Designing a minibinder against a glutamine amidotransferase domain

How can a small protein cover a helical surface where greasy side chains lie among charged and polar ones? It must shield the former from water while leaving the latter solvated or paired. Here that surface belongs to a bacterial glutamine amidotransferase (GATase1) domain, and the binder has 69 residues.

Target sequence: MKHILVIIHQPTSETGRLGQILTSYGYQLDIRLPSHGDSLPGYLDKHDAVIVFGGSMSANDENISPHIRTELNWIPLVLESKKPYLGICLGAQLLAKVLGAKVSVHPQDIHEIGYFPITPTIEGQDYFHDLEYVYQWHREGFELPSGAVLLATGKTFENQAFCYEKTAYGLQFHPEINGALMQRWIERDMEQLTLPGSQSVIEQLRRHRLYGIQGEKWLKTFIPLWINSIQSEQRLQLEKRSD

Starting binder: MSIEKKIKKLRKKAAKLAKKIEGIEPLVDIVDDVYENPEESPDPEYELKLVEKILKKAEKYVKKKKKKK

Backbone model:
């Protein structure tokens, strides 16, 4: 049985369409909530990959949120293991910070809330050529870490997707979004839809109809590319060594 | 209530409110598209739930405006 270690940051967090696709591929999800006392494993020999989801806190909260400090100290262990890592929103920002890059708000405090266009870089063409608009809900963005390859760009926040050492990916956007999750996020945080850079509920719904299936199809293509990155042989050798 | 009956009801309400409030017209198109092309929607059930919520808020706004007159 294949296992994915999944880090979430609120009890109400959901894995969305990403969790549905992974489960349909036969993965079991080992879901951990460090903010509520769950431990992070010191060894990843029982896990095939790691996903760190978003959250309402900042990657810069290490001095007021002990679990952020814990995650920042832990991510280097994941990188050293060579296991595939996927960071989503906060999870991408934590990865970027571990790699020495800054995480900050837009200079004019402009947010991205709703469906926004992205553009693949030359290096990102194989990953993102069929993904035009992505779902966003964030205030902070990240600098491109040294040694990382930029895969997709945006307008308001330039850095949208990157890869580090072929196995670690950071995505500023939320590929896990589906209609149910979008509805719950809108209901929970309706007041944010007046912020600079936010889209109205009607505009988000209209764009979800246009681009939601595209996002689902993209995720089904991306997951195998990410999990079967150049580390497939190393993961197999690690499983033999850890037995 | 059948999903077809719910869609028909939402479409009628959206069309009525679109005559009274700017910005509701796209909901008429969305409901029609969900009805006619359900396989082209990734999440038609949840899209209709969002439409319903928007229409309920719009309906309350119209009632408040009438009471102030």
């Amino acid at each position: 049985m294949k296992h994915i270690l999944v880090i979430i940051h609120q009890p109400t967090s959901e894995t969305g369409r990403l969790g549905q696709i992974l489960t349909s591929y036969g993965y079991q999800l080992d879901i951990r909530l460090p903010s509520h006392g769950d431990s992070l494993p010191g060894y990843l020999d029982k896990h095939d990959a790691v996903i760190v989801f978003g959250g309402s806190m900042s990657a810069n909260d290490e001095n007021i949120s002990p679990h952020i400090r814990t995650e920042l100290n832990w991510i280097p262990l994941v990188l050293e293991s060579k296991k595939p890592y996927l960071g989503i929103c906060l999870g991408a920002q934590l990865l970027a910070k571990v790699l020495g890059a800054k995480v900050s708000v837009h200079p004019q405090d402009i947010h991205e809330i709703g469906y926004f266009p992205i553009t693949p870089t030359i290096e990102g063409q194989d990953y993102f050529h069929d993904l035009e608009y992505v779902y966003q809900w964030h205030r902070e963005g990240f600098e491109l870490p040294s040694g990382a390859v930029l895969l997709a760009t945006g307008k308001t926040f330039e850095n949208q997707a990157f890869c580090y050492e072929k196995t670690a990916y950071g995505l500023q956007f939320h590929p896990e979004i589906n209609g149910a999750l979008m509805q719950r996020w809108i209901e929970r945080d309706m007041e944010q839809l007046t912020l600079p850079g936010s889209q109205s509920v009607i505009e988000q719904l209209r764009r979800h109809r246009l681009y939601g299936i595209q996002g689902e199809k993209w995720l089904k293509t991306f997951i195998p590319l990410w999990i079967n990155s150049i580390q497939s042989e190393q993961r197999l050798q690690l499983e033999k060594r850890s037995d | 209530m059948s999903i077809e009956k719910k869609i028909k009801k939402l479409r009628k309400k959206a069309a009525k409110l679109a005559k009274k409030i700017e910005g509701i017209e796209p909901l008429v198109d969305i409901v029609d598209d969900v009805y006619e092309n359900p396989e082209e929607s990734p999440d038609p059930e949840y899209e209709l739930k969002l439409v319903e919520k928007i229409l309920k808020k719009a309906e309350k706004y119209v009632k408040k405006k009438k009471k102030k007159k």

All structures and changes in binding are a computer model's predictions, not measurements. Each mutant carries one replacement in the binder and is compared with the incumbent, the best design so far.

1. Q: Binder loop residue E40 only grazes target R209 and I213. What does E40K do? A: It is predicted to stabilize the complex greatly, and becomes the incumbent. K40 also just grazes that pair. Binder N37 gains a backbone hydrogen bond to R209, while binder D33 loses its packing on R209 and P42 its packing on target H208 and G212. The loop may settle differently, but these contacts do not explain so large a gain.

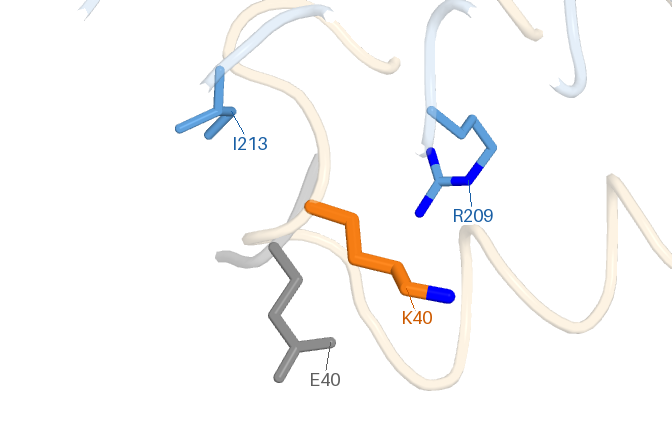
E40K beside target R209 and I213, with the old side chain gray, the new one orange and target residues blue. Each close-up shows one of several predicted models, with close polar atoms joined by dashes; a bond that most other predictions lack is treated as absent in the text.

2. Q: Binder K40 lightly touches target R209 and I213. How does K40P fare? A: Computed binding goes down sharply, and the model cannot place the mutant with confidence. Proline has no long side chain and restricts the backbone, either of which could upset this loop.

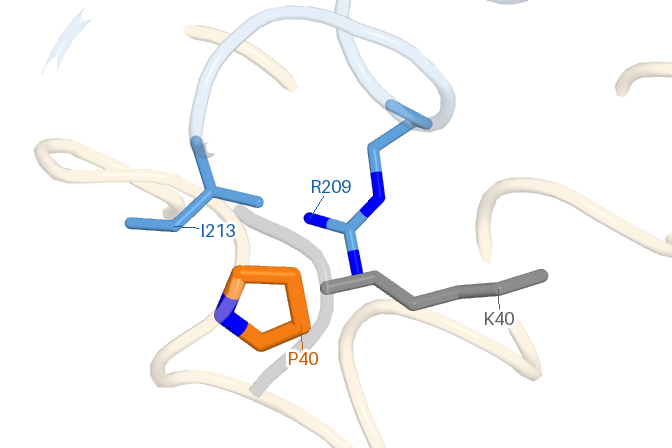
K40P with target R209 and I213.

3. Q: I54, in binder helix 3, rests on target V201. What follows from I54V? A: The mutant is predicted to bind more tightly and is carried forward. V54 meets both V201 and I202, and binder L50 now reaches V201, although binder D43 and E47 give up some contacts. Removing a methyl group probably lets the helix nestle closer to this hydrophobic patch.

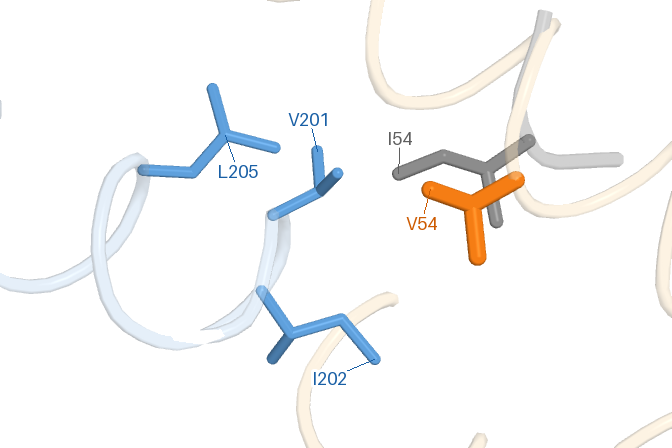
I54V with target V201, I202 and L205.

4. Q: V34, in binder helix 2, lies against target R209. Does V34I change anything? A: The replacement is predicted to be neutral, so V34 stays. Isoleucine lies against the same arginine, and its extra methyl group apparently finds nothing useful to cover.

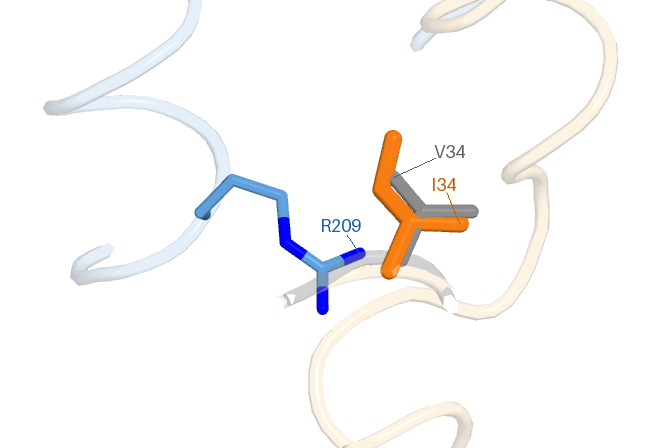
V34I next to target R209.

5. Q: I30, also in binder helix 2, brushes target I202, L205 and R206. What is the effect of I30V? A: It is predicted to be strongly deleterious and is dropped. V30 packs against R206, but binder P26 loses its contact with target I202. The shorter side chain may shift the helix, so a trim that suits position 54 need not suit another position.

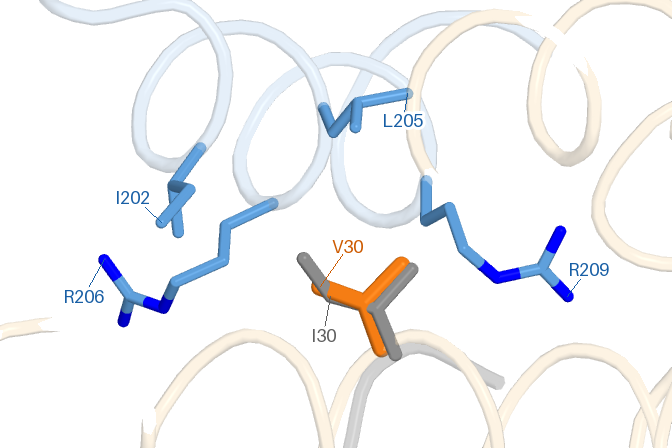
I30V among target I202, L205, R206 and R209.

6. Q: In binder helix 2, D33 makes a salt bridge and a backbone hydrogen bond with target R209. What happens with D33E? A: The mutant is far less likely to bind, by the model. The salt bridge survives, but the hydrogen bond goes, as does the contact of binder V54 with target I202. New contacts from binder D43 and E47 do not compensate. Reach seems to matter here as well as charge.

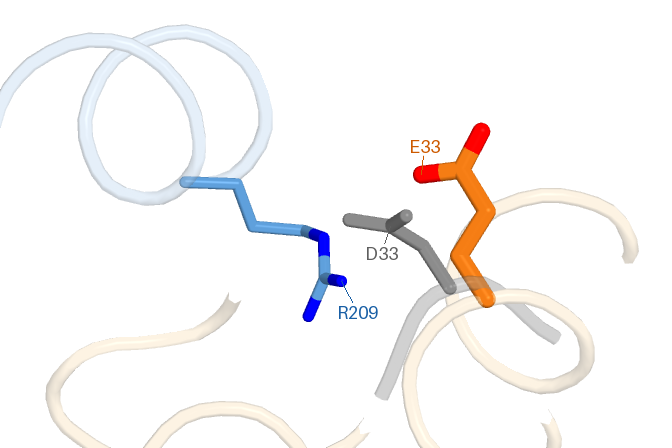
D33E facing target R209.

7. Q: In the incumbent, which carries E40K+I54V, binder K40 now leans on target R209. What comes of the reversion K40E? A: It is predicted to destabilize the complex severely, so lysine stays. E40 merely skims R209 and I213, although binder S41 and P42 regain contacts. Charge pairing alone would favor glutamate beside arginine, so the longer hydrocarbon stem of lysine, or its effect on the loop, may matter more.

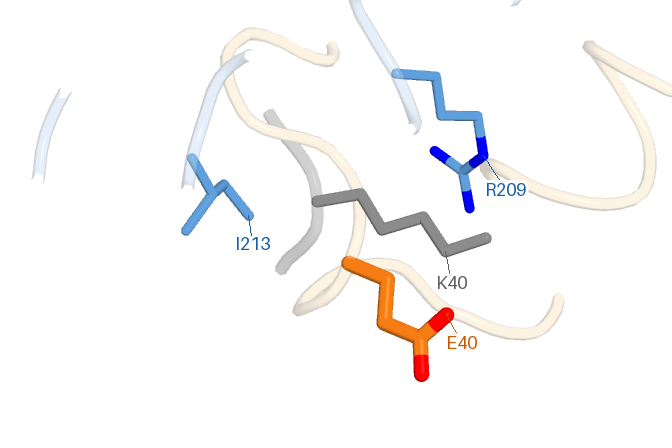
K40E alongside target R209 and I213.

8. Q: V51, in binder helix 3, has only a glancing contact with target L205. How does V51S compare? A: Computed binding falls steeply, and V51 is retained. Serine touches L205 just as lightly, and binder I30, S41 and P42 even add contacts, so the interface offers no clear explanation. Valine may support the binder's own hydrophobic packing, which a small polar residue would weaken.

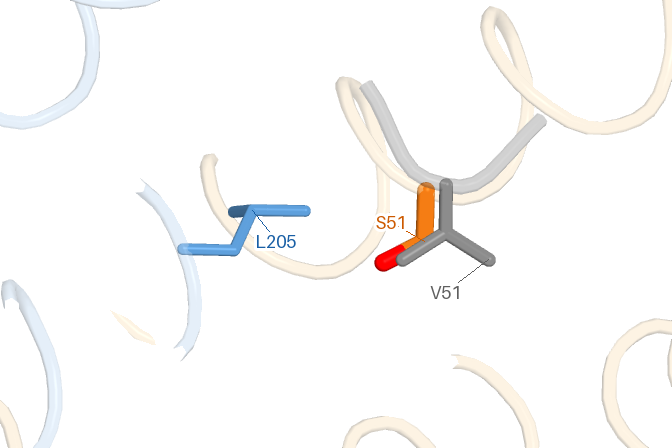
V51S near target L205.

9. Q: From binder helix 3, L50 sits against target Q183, I186, V201 and L205. What does L50M bring? A: The mutant is predicted to bind much more weakly and is set aside. Methionine keeps Q183 and L205 and reaches target M182, but leaves I186 and V201. Branched leucine probably fills this hollow better than a slender, flexible chain does.

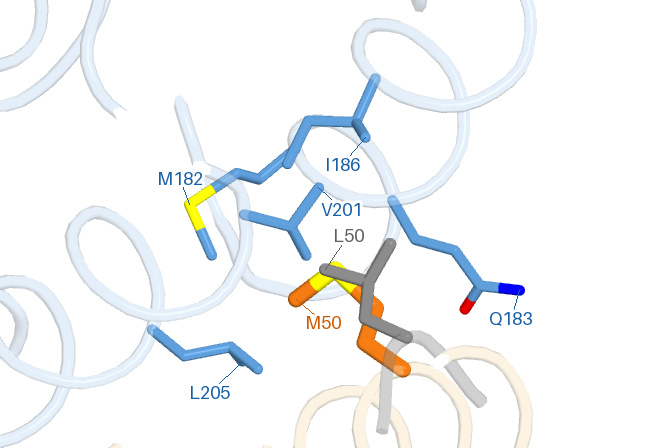
L50M amid target M182, Q183, I186, V201 and L205.

10. Q: Binder loop residue D43 hydrogen-bonds to the backbone of target G179. What results from D43P? A: It is predicted to be beneficial and joins the incumbent. P43 has no lasting contact with the target, but binder S41 gains a hydrogen bond to target H208, and binder I30 and E47 pack on target R206 and R209, respectively. Proline may hold the loop in a shape that positions its neighbors well.

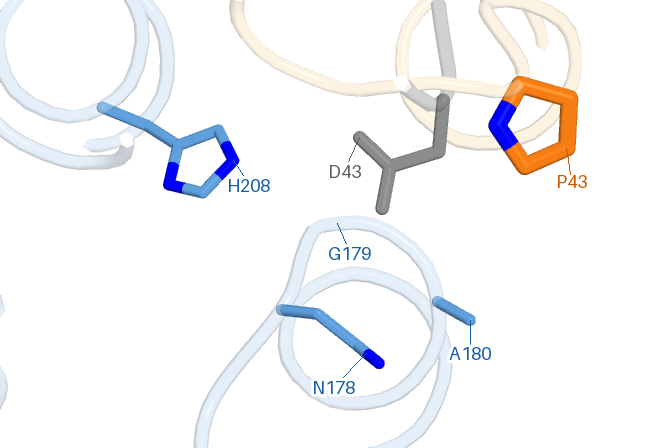
D43P with target N178, G179, A180 and H208.

11. Q: Binder K40 still rests on target R209. What about K40A? A: The model makes this mutant much less likely to bind, and it is discarded. Alanine hardly reaches R209 or I213. Since alanine, glutamate and proline all fall short, lysine probably contributes something of its own, beyond removing the original negative charge.

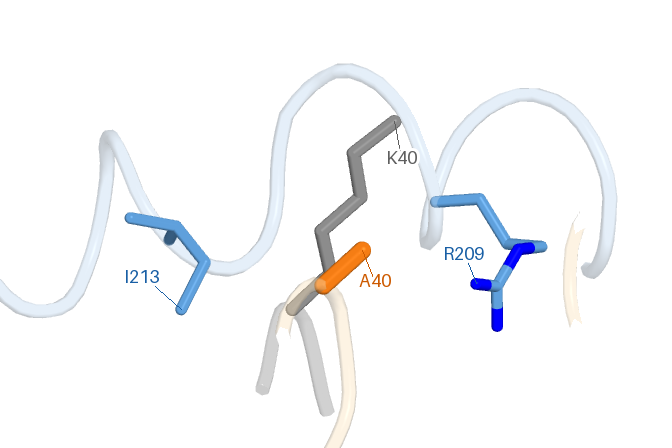
K40A beside target R209 and I213.

12. Q: K5, in binder helix 1, makes no persistent contact with the target. How does K5E turn out? A: Computed binding is essentially unchanged, and K5 remains. Glutamate does not engage the target either, so this position is probably too remote for its charge to matter.

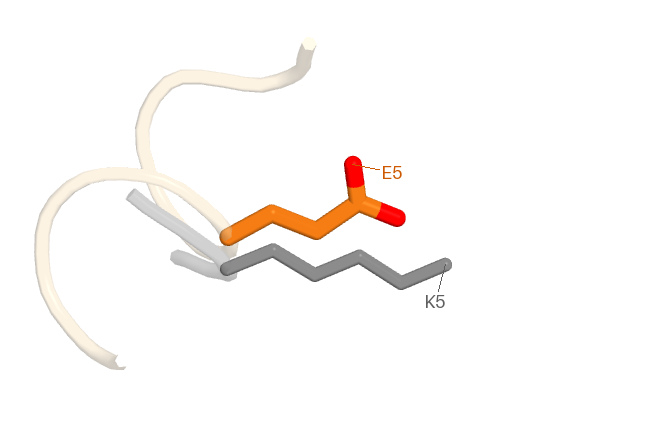
K5E, with no target residue near enough to draw.

13. Q: Binder loop residue S41 hydrogen-bonds to target H208. What does S41Y do? A: A large destabilization of the complex is predicted, and S41 stays. No reliable binding arrangement emerges, so the new contacts are unknown. Tyrosine also has a hydroxyl, but its ring is probably too bulky for the space serine occupies.

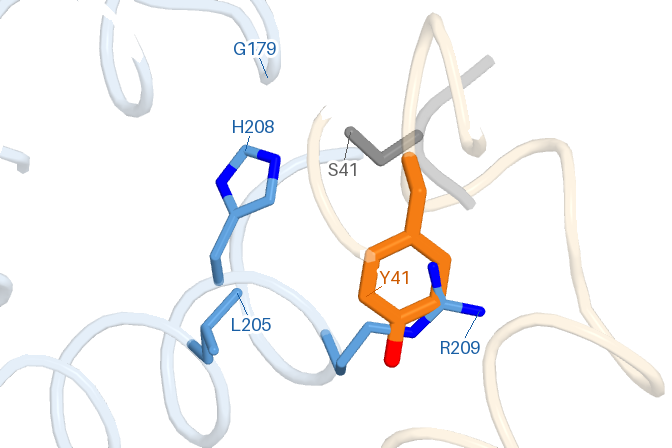
S41Y superimposed on the incumbent's pose, with target G179, L205, H208 and R209.

14. Q: P26, in binder helix 2, covers target I202. How does P26K fare? A: Much weaker binding is predicted, with the mutant's placement left uncertain, and proline is retained. Lysine would bring a flexible, charged group to a hydrophobic contact, and may also remove a backbone constraint that shapes the helix.

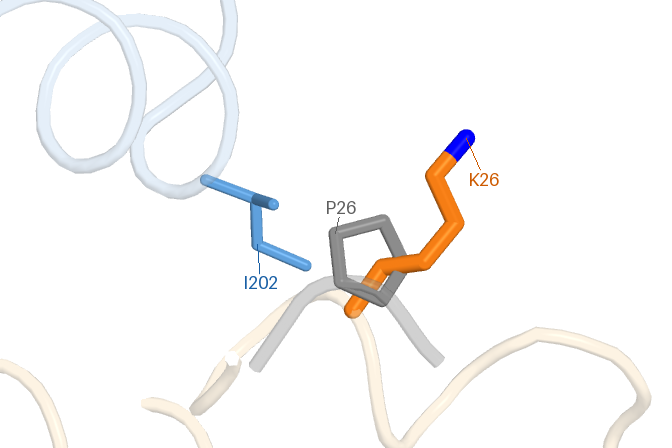
P26K overlaid on the incumbent's pose, with target I202.

15. Q: Binder D33 holds target R209 through its salt bridge and backbone hydrogen bond. What follows from D33G? A: The replacement is predicted to be highly deleterious and is not kept. The model finds no convincing docked structure. Glycine removes the carboxylate and tends to loosen helices. Taken with D33E, this suggests a need for both the charge and the length of aspartate.

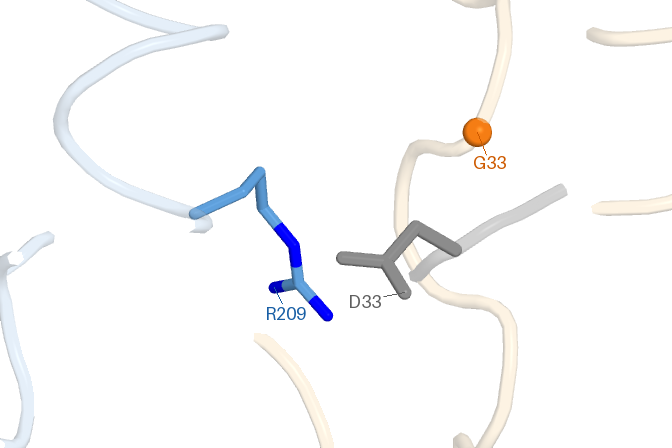
D33G placed on the incumbent's pose, with target R209.

16. Q: Binder L50 contacts target Q183, I186, V201 and L205. What is the effect of L50P? A: Computed binding drops heavily, no dependable pose is found, and leucine stays. Proline cannot fill the same space and, lacking a backbone NH, probably distorts helix 3.

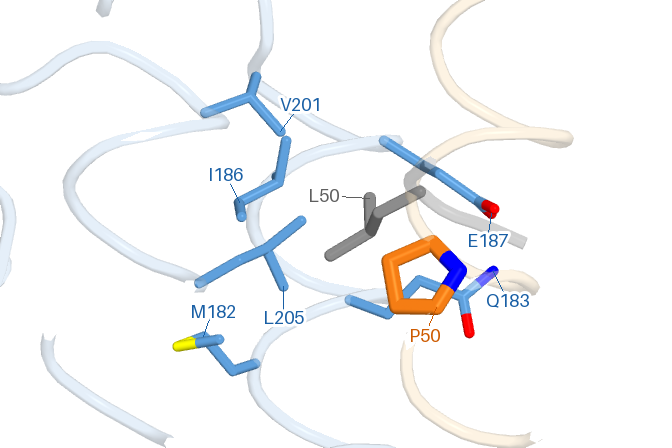
L50P with target M182, Q183, I186, E187, V201 and L205.

The best design overall is E40K+I54V+D43P. It is predicted to bind far more tightly than the starting binder, through an interface modelled with confidence.

Final binder: MSIEKKIKKLRKKAAKLAKKIEGIEPLVDIVDDVYENPEKSPPPEYELKLVEKVLKKAEKYVKKKKKKK

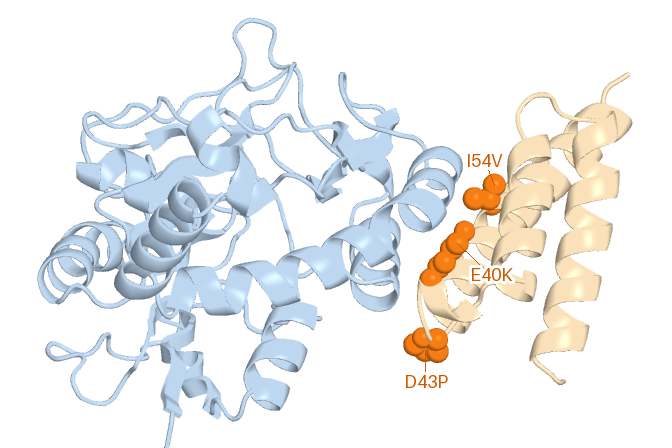
The final complex, with the target pale blue, the binder pale orange and the side chains that differ from the start as orange spheres.

The predictions favor a closely fitted nonpolar cover over target I186, V201, I202 and L205, supplied by binder P26, L27, I30, L50 and V54. Shape counts: leucine is preferred at 50, isoleucine at 30 and the smaller valine at 54, with nonpolar V51 alongside. Binder Y46, K49 and K53, which are not varied here, extend the contact along the target helix from G179 to M190.

Target R209 is the polar hub. The favored arrangement surrounds it with salt bridges from binder D33 and E47, a backbone hydrogen bond from N37, lysine at 40, and valine or isoleucine at 34. The binder loop does best with a small hydrogen-bonding serine at 41, facing target H208, and proline at 43.

The predictions argue against lengthening or removing the acid at binder position 33, shortening 30, putting bulk at 41, lysine at 26 or serine at 51, and exchanging K40 for glutamate, alanine or proline. They also disfavor methionine or proline at 50. Neither an added contact nor an opposite charge is enough by itself to improve computed binding.